Interviewer: The target is a putative pterin-4-alpha-carbinolamine dehydratase from Corynebacterium tapiri, possibly just one domain of it.

Target sequence: MPPRLRGMTAEDLGAFEEVDGLLVADFETTDFNQGVKFVVAIGEAADKADHHPDVLLAYNSVTVTLKSHDVDAITSRDHRMARTITELHSAL

Starting nanobody: QVQLVESGGGLVQAGDSLRLSCAASGRTSKIKVMAWFRQAPGKEREFVAAILWDIGDTYYADSVRGRFTISKDNAKNTVNLRMNSLKSEDTAIYYCAASGYYVLSRIGSEGFYKYWGQGTQVTVSS

Predicted complex (target, then binder):
Amino acid sequence: MPPRLRGMTAEDLGAFEEVDGLLVADFETTDFNQGVKFVVAIGEAADKADHHPDVLLAYNSVTVTLKSHDVDAITSRDHRMARTITELHSAL
Amino acid sequence: QVQLVESGGGLVQAGDSLRLSCAASGRTSKIKVMAWFRQAPGKEREFVAAILWDIGDTYYADSVRGRFTISKDNAKNTVNLRMNSLKSEDTAIYYCAASGYYVLSRIGSEGFYKYWGQGTQVTVSS
């Protein structure tokens, strides 16, 4: 079985970068409630796409982590969700 | 970016205590996790302890739990590792490492950390 190709460009990742086999982004927030609103928006997008990130809400940031668990790798679904989440953050 | 400098290593006897420090400089506002790793002669580098910078939670390898304590000093951008009840198997080069992300499933993974210090030698003799 051939290995998964790393042909995706930085433009496909939005605010995300590849770290240790994951797509990860750290989104700074102005206060905790801005983070809560962002997480709610992420949840709605994730359910719509049936593709769910790991999300950590801290008092001044939201960290989002993506990987396709069924193949233990980054896939095109992860890239699409990364762009969606980047856009959701910029719309806050 | 971020520079990390370890200090406090040395030669001690089994049962002794030692305190390592790691000073961070540069764009330190980006740091989310700081950790200690160690590499014994002929072995791969292994996780020792980590602290989530703003959150304050700490994590330890099983081999050091109860003996080592990681702590931070925000005023000096410094992370400390207090090592009690040292054993010969604790002999290693100790490295400070930092990541800009809170990814708990990767705390123990060497590849998770972008910034690394030069290392400080700890030698525990019997």

With residues numbered sequentially along each chain, how does the nanobody sit?

Designer: Its CDR3 loop lies across the target's strands. Binder Y101 covers target E17, V19, V24, A25 and D26 and hydrogen-bonds to E17, while binder V103 and L104 rest on target V24 and L56. Binder R106 and S109 engage target D20 in a loop, and K32 in CDR1 forms a salt bridge with target D26. All structures and binding effects here are computed, and only experiments could confirm them.

Interviewer: What does G100R+F112L do?

Designer: The modelled interaction gets stronger. Both sit in CDR3, where G100 has no lasting contact but R100 forms a salt bridge with target E17. Leucine at 112, like phenylalanine, only grazes target V19 and D20. The new charge pair is the likely benefit, though neither mutation appears alone. This becomes the working design.

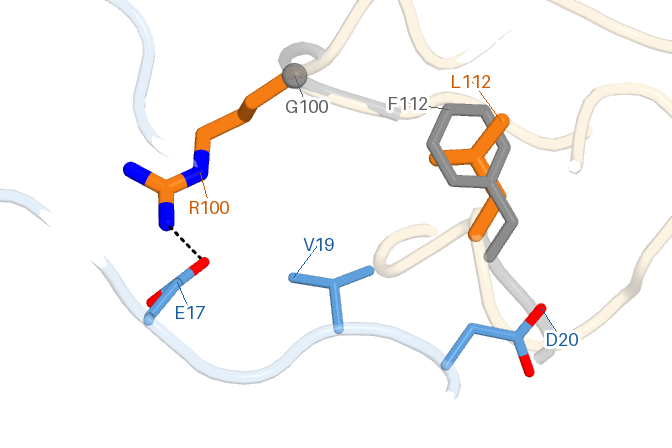
G100R and F112L near target E17, V19 and D20, with old side chains in gray, new ones in orange and target residues in blue. Only one of the repeated predictions is pictured each time, with dashes for its possible hydrogen bonds; the text counts only contacts that most of the models share.

Interviewer: And R100A+Y101N+S109D?

Designer: That is expected to be a much weaker binder, with no reliable placement on the target. It removes the arginine paired with target E17 and the ring covering V19 and V24, and puts an acid where serine bonds to the acidic target D20. Any of these could hurt, and none is kept.

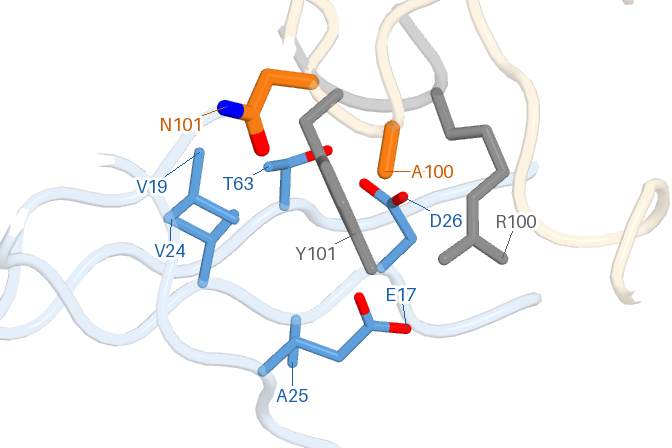
Y101N and R100A with target E17, V19, V24 and D26.

Interviewer: What about R106Y+S109K+G111Y, all in CDR3?

Designer: The modelled interaction gets far weaker, and the pose is uncertain. Tyrosine cannot reproduce the salt bridge from R106 to target D20. Lysine and tyrosine also add bulk where the small S109 and G111 lie beside D20, so crowding may contribute. The working design stays.

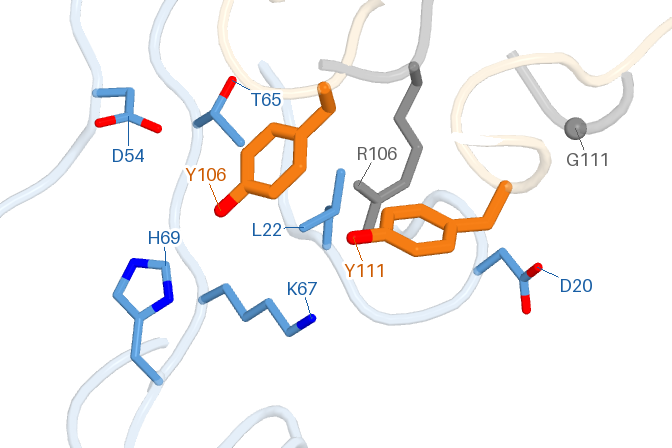
R106Y and G111Y with target D20, L22, T65 and K67.

Interviewer: How does K30R+Y101A+Y102N fare?

Designer: A much weaker binder is expected, and no dependable pose emerges. In the working design, K30 in CDR1 pairs with target E28, and Y102 leans against target L56. Arginine keeps the charge, so I suspect the loss of the neighboring aromatic rings, but the effects can't be separated. All are dropped.

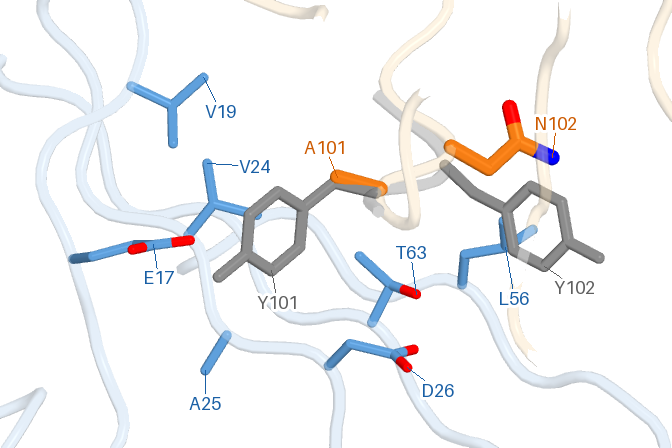
Y101A and Y102N with target E17, V19, V24, D26 and L56.

Interviewer: What happens with I55V+L112T?

Designer: The modelled interaction gets much weaker, leaving the nanobody's position unresolved. I55 in CDR2 only brushes target L56 and A58, and L112 is just as marginal at target V19 and D20. Such light contacts don't explain the loss. The original residues stay.

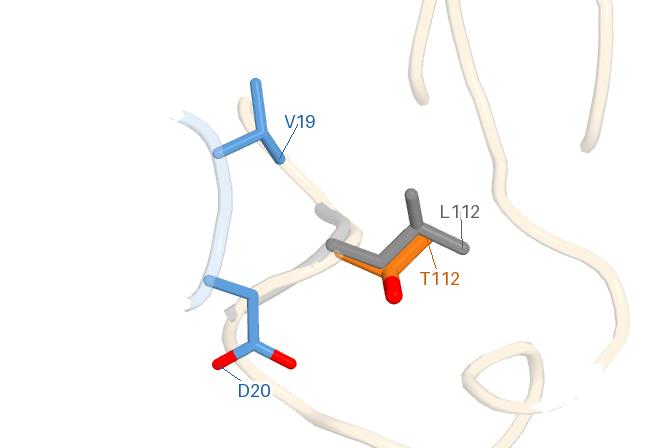
L112T, laid onto the earlier design's pose, beside target V19 and D20.

Interviewer: And K32R by itself?

Designer: This design is expected to be a stronger binder. Both side chains form a salt bridge with target D26, so the gain involves no new partner. Arginine's longer reach and broad charged tip may meet the carboxylate at a better angle. K32R joins the working design.

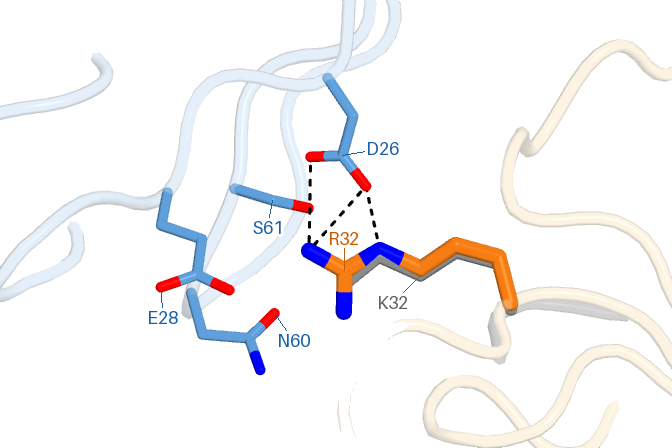
K32R with target D26, E28, N60 and S61.

Interviewer: What does Y101T+S109L give?

Designer: A far weaker modelled interaction, without a trustworthy pose. Threonine is probably too short to cover the target patch around V19 and V24, and leucine's side chain cannot make serine's hydrogen bond to target D20. Neither is carried forward.

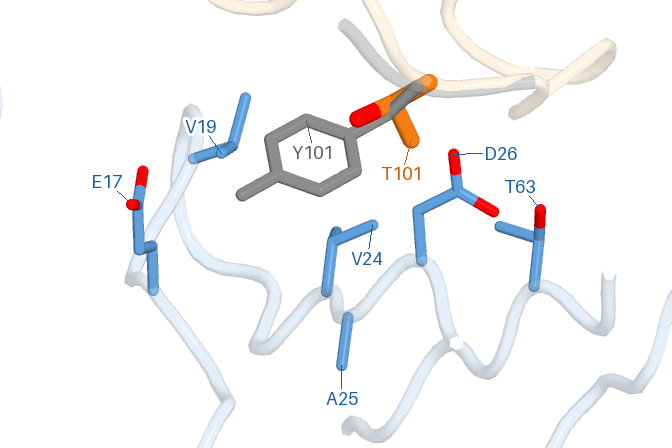
Y101T with target E17, V19, V24, A25 and D26.

Interviewer: How about Y101M?

Designer: It is expected to be a weaker binder. Methionine still lies against target E17, V19 and V24, but loses A25, D26 and the hydrogen bond to E17. Binder I55 settles onto target L56, which doesn't make up the difference. A flexible hydrophobic chain seems to cover this patch less well than a flat ring, so tyrosine stays.

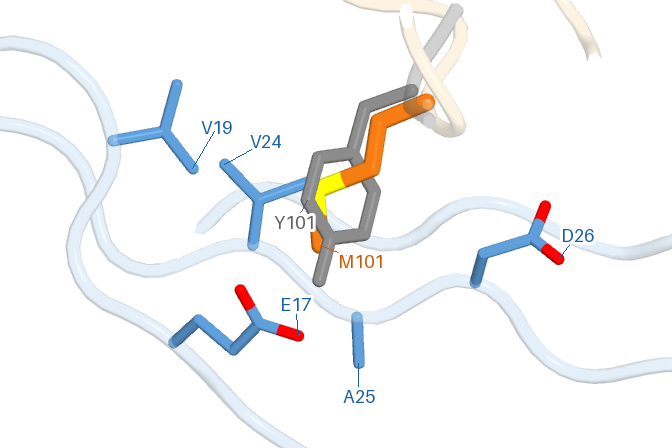
Y101M with target E17, V19, V24, A25 and D26.

Interviewer: What about D54W in CDR2?

Designer: The modelled interaction is essentially unchanged. Aspartate hydrogen-bonds to target N60, whereas tryptophan only skims the loop at Y59 and N60. Meanwhile, binder R32 gains a salt bridge with target E28, so loss and gain may cancel. The working design keeps D54.

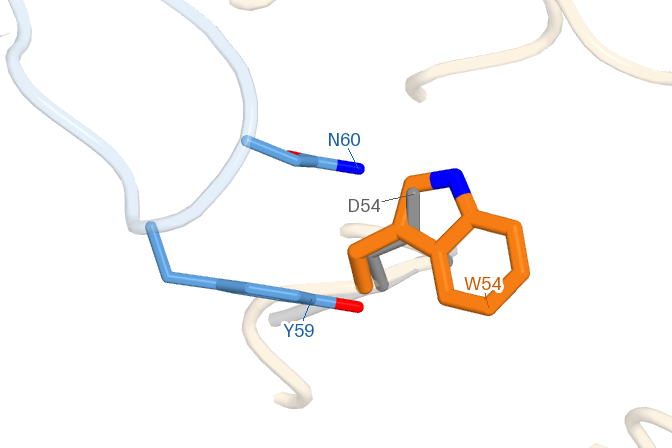
D54W beside target Y59 and N60.

Interviewer: And M34V+Y101F+I107L?

Designer: The modelled interaction gets stronger. Phenylalanine gives up tyrosine's contact with target E17, hydrogen bond included, but keeps the ring over V19, V24, A25 and D26. That suggests the ring matters more than the hydroxyl. Positions 34 in CDR1 and 107 in CDR3 have no lasting target contact before or after, though they might shape the loops. The credit can't be assigned, and all three enter the working design.

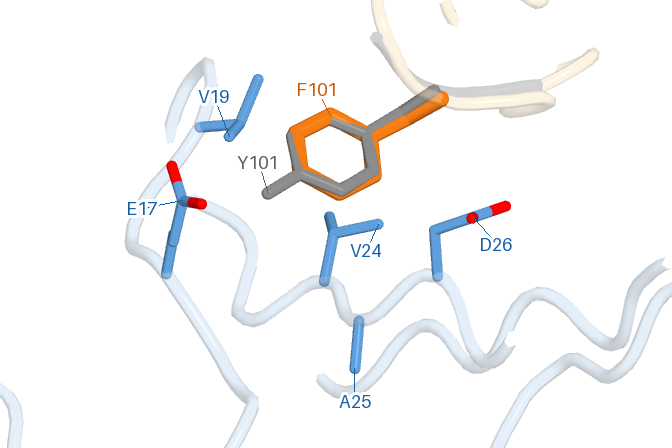
Y101F with target E17, V19, V24, A25 and D26.

Interviewer: What does V103S do?

Designer: That design is expected to be a much weaker binder. Valine sits against target V24, while serine loses that contact and merely grazes L22. A small polar group is probably a poor partner for these hydrophobic side chains. V103 stays.

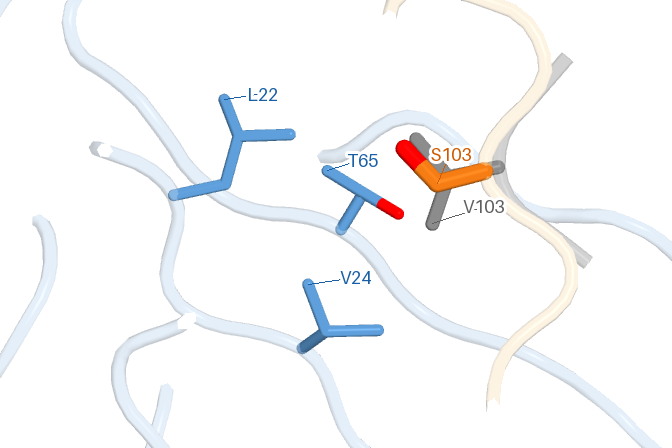
V103S with target L22, V24 and T65.

Interviewer: How does S29Y+R32K+Y102Q turn out?

Designer: The modelled interaction gets far weaker. In CDR1, Y29 loses serine's faint contact with target E28, and K32 still pairs with target D26, though lysine is the less favored choice there. Q102 keeps contact with target L56 and adds a hydrogen bond to T63. Elsewhere, however, binder K30 loses target E28, L104 leaves L56, and R106 loses its bond to the D20 backbone. The whole fit seems to shift, and the set is dropped.

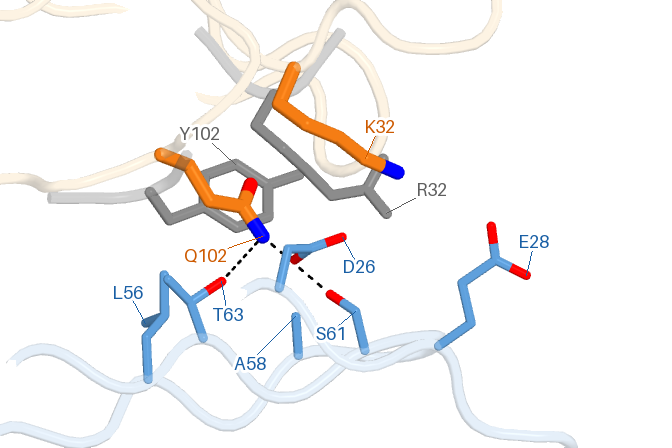
Y102Q and R32K with target D26, E28, L56 and T63.

Interviewer: What about I55T+L104M?

Designer: Expect a much weaker binder. In the working design I55 now rests on target A58, and threonine loses that contact. M104 still reaches target L56, but binder Y102 comes away from it, and R106 loses its bond to the target D20 backbone. Side-chain shape here may help seat the rest of CDR3. Neither mutation is kept.

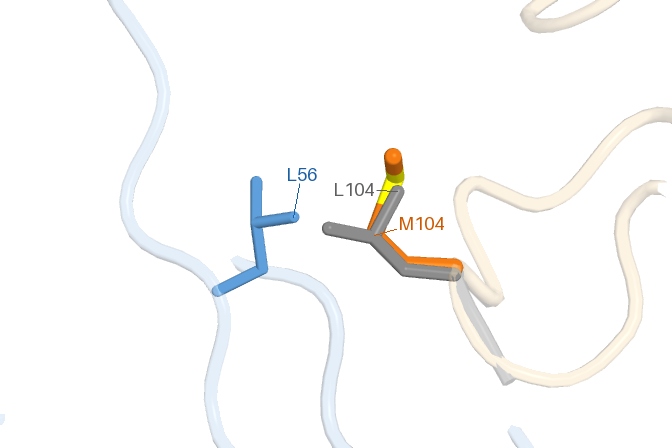
L104M beside target L56.

Interviewer: And F101Y+G111R?

Designer: The modelled interaction gets much weaker, with no settled pose. Tyrosine at 101 fits well in earlier designs, which casts suspicion on G111R. Glycine barely reaches target V19 and D20, and arginine may crowd that spot or restrict the loop's backbone. That remains an inference, and the working design is unchanged.

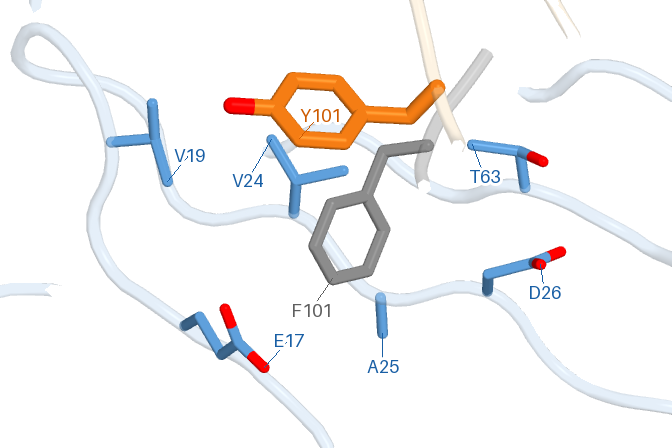
F101Y with target E17, V19, V24, A25 and D26.

Interviewer: What if the design is D54G+F101Y+G111R?

Designer: It too is expected to be a far weaker binder than the working design. Glycine at 54 loses aspartate's contact with target Y59 and its hydrogen bond to N60. Y101 bonds to target E17 and lies against V24, D26 and T63, leaving V19 and A25. R111 only skims target V19 and D20, gaining no salt bridge despite its charge. These mutations are set aside.

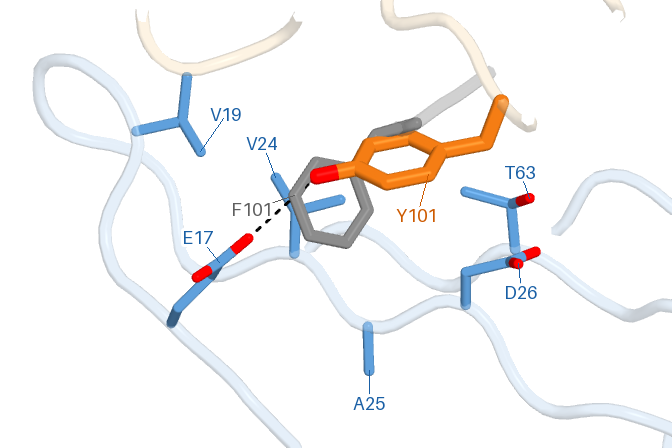
F101Y with target E17, V19, V24, D26 and T63.

Interviewer: What does R106Q do alone?

Designer: The modelled interaction gets far weaker. Arginine lies along target D20 and L22, forming a salt bridge with D20 and a hydrogen bond to its backbone. Glutamine retains only the L22 contact. It does remove a positive charge near target K67, but holding D20 appears to be worth much more. R106 stays.

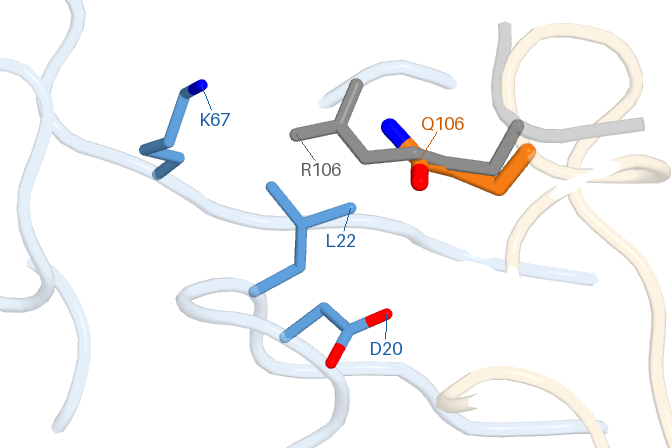
R106Q with target D20, L22 and K67.

Interviewer: How about I55M+R100G+F101Y?

Designer: A much weaker binder is expected, and its placement is unclear. Glycine removes the charge that pairs with target E17, methionine replaces the branched side chain on target A58, and the ring at 101 regains its hydroxyl. The starting design holds a pose with both G100 and Y101, so the lost salt bridge may not be the whole explanation. None is adopted.

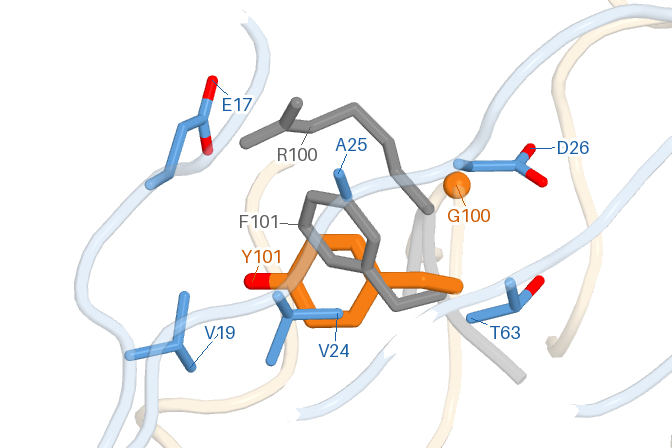
F101Y and R100G with target E17, V19, V24 and D26.

Interviewer: And R32H?

Designer: The modelled interaction gets much weaker. Histidine hydrogen-bonds to target D26, but the salt bridge is gone. It is shorter and mostly uncharged at neutral pH, so this position seems to need reach and a full positive charge. R32 stays.

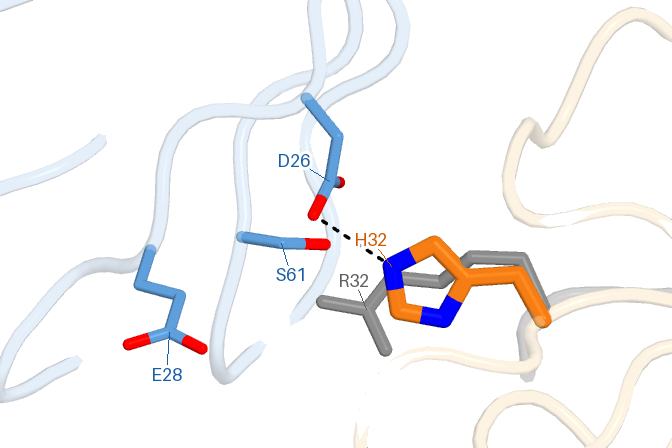
R32H with target D26, E28 and S61.

Interviewer: Which design is best overall?

Designer: The one carrying K32R+M34V+G100R+Y101F+I107L+F112L. It has a confidently modelled interface and is expected to be a much stronger binder than the start.

Final sequence: QVQLVESGGGLVQAGDSLRLSCAASGRTSKIRVVAWFRQAPGKEREFVAAILWDIGDTYYADSVRGRFTISKDNAKNTVNLRMNSLKSEDTAIYYCAASRFYVLSRLGSEGLYKYWGQGTQVTVSS

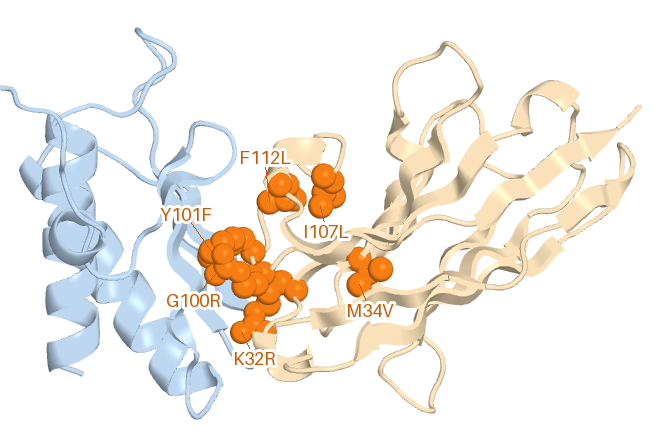
The whole final complex, with the target in pale blue, the binder in pale orange and side chains that differ from the start as orange spheres.

Interviewer: So what does this target want from a binder?

Designer: The predictions favor a hydrophobic center bordered by positive charges. The center needs an aromatic ring at binder 101 over target V19 and V24, and a nonpolar residue such as valine at 103 against V24. Binder Y102 and L104 cover target L56, and I55 meets A58, though the evidence for these comes from combined mutations.

Around that center, the predictions favor arginine at binder 32 for target D26, at 106 for D20 and, less certainly, at 100 for E17. Binder K30 pairs with target E28, and S109 adds a hydrogen bond to D20. Binder D54 bonds to target N60, but tryptophan does about as well there.

They argue against neutralizing 32 or 106, making 103 small and polar, or removing the ring at 101. Designs with larger residues at 109 or 111 also fare poorly, though always alongside other mutations.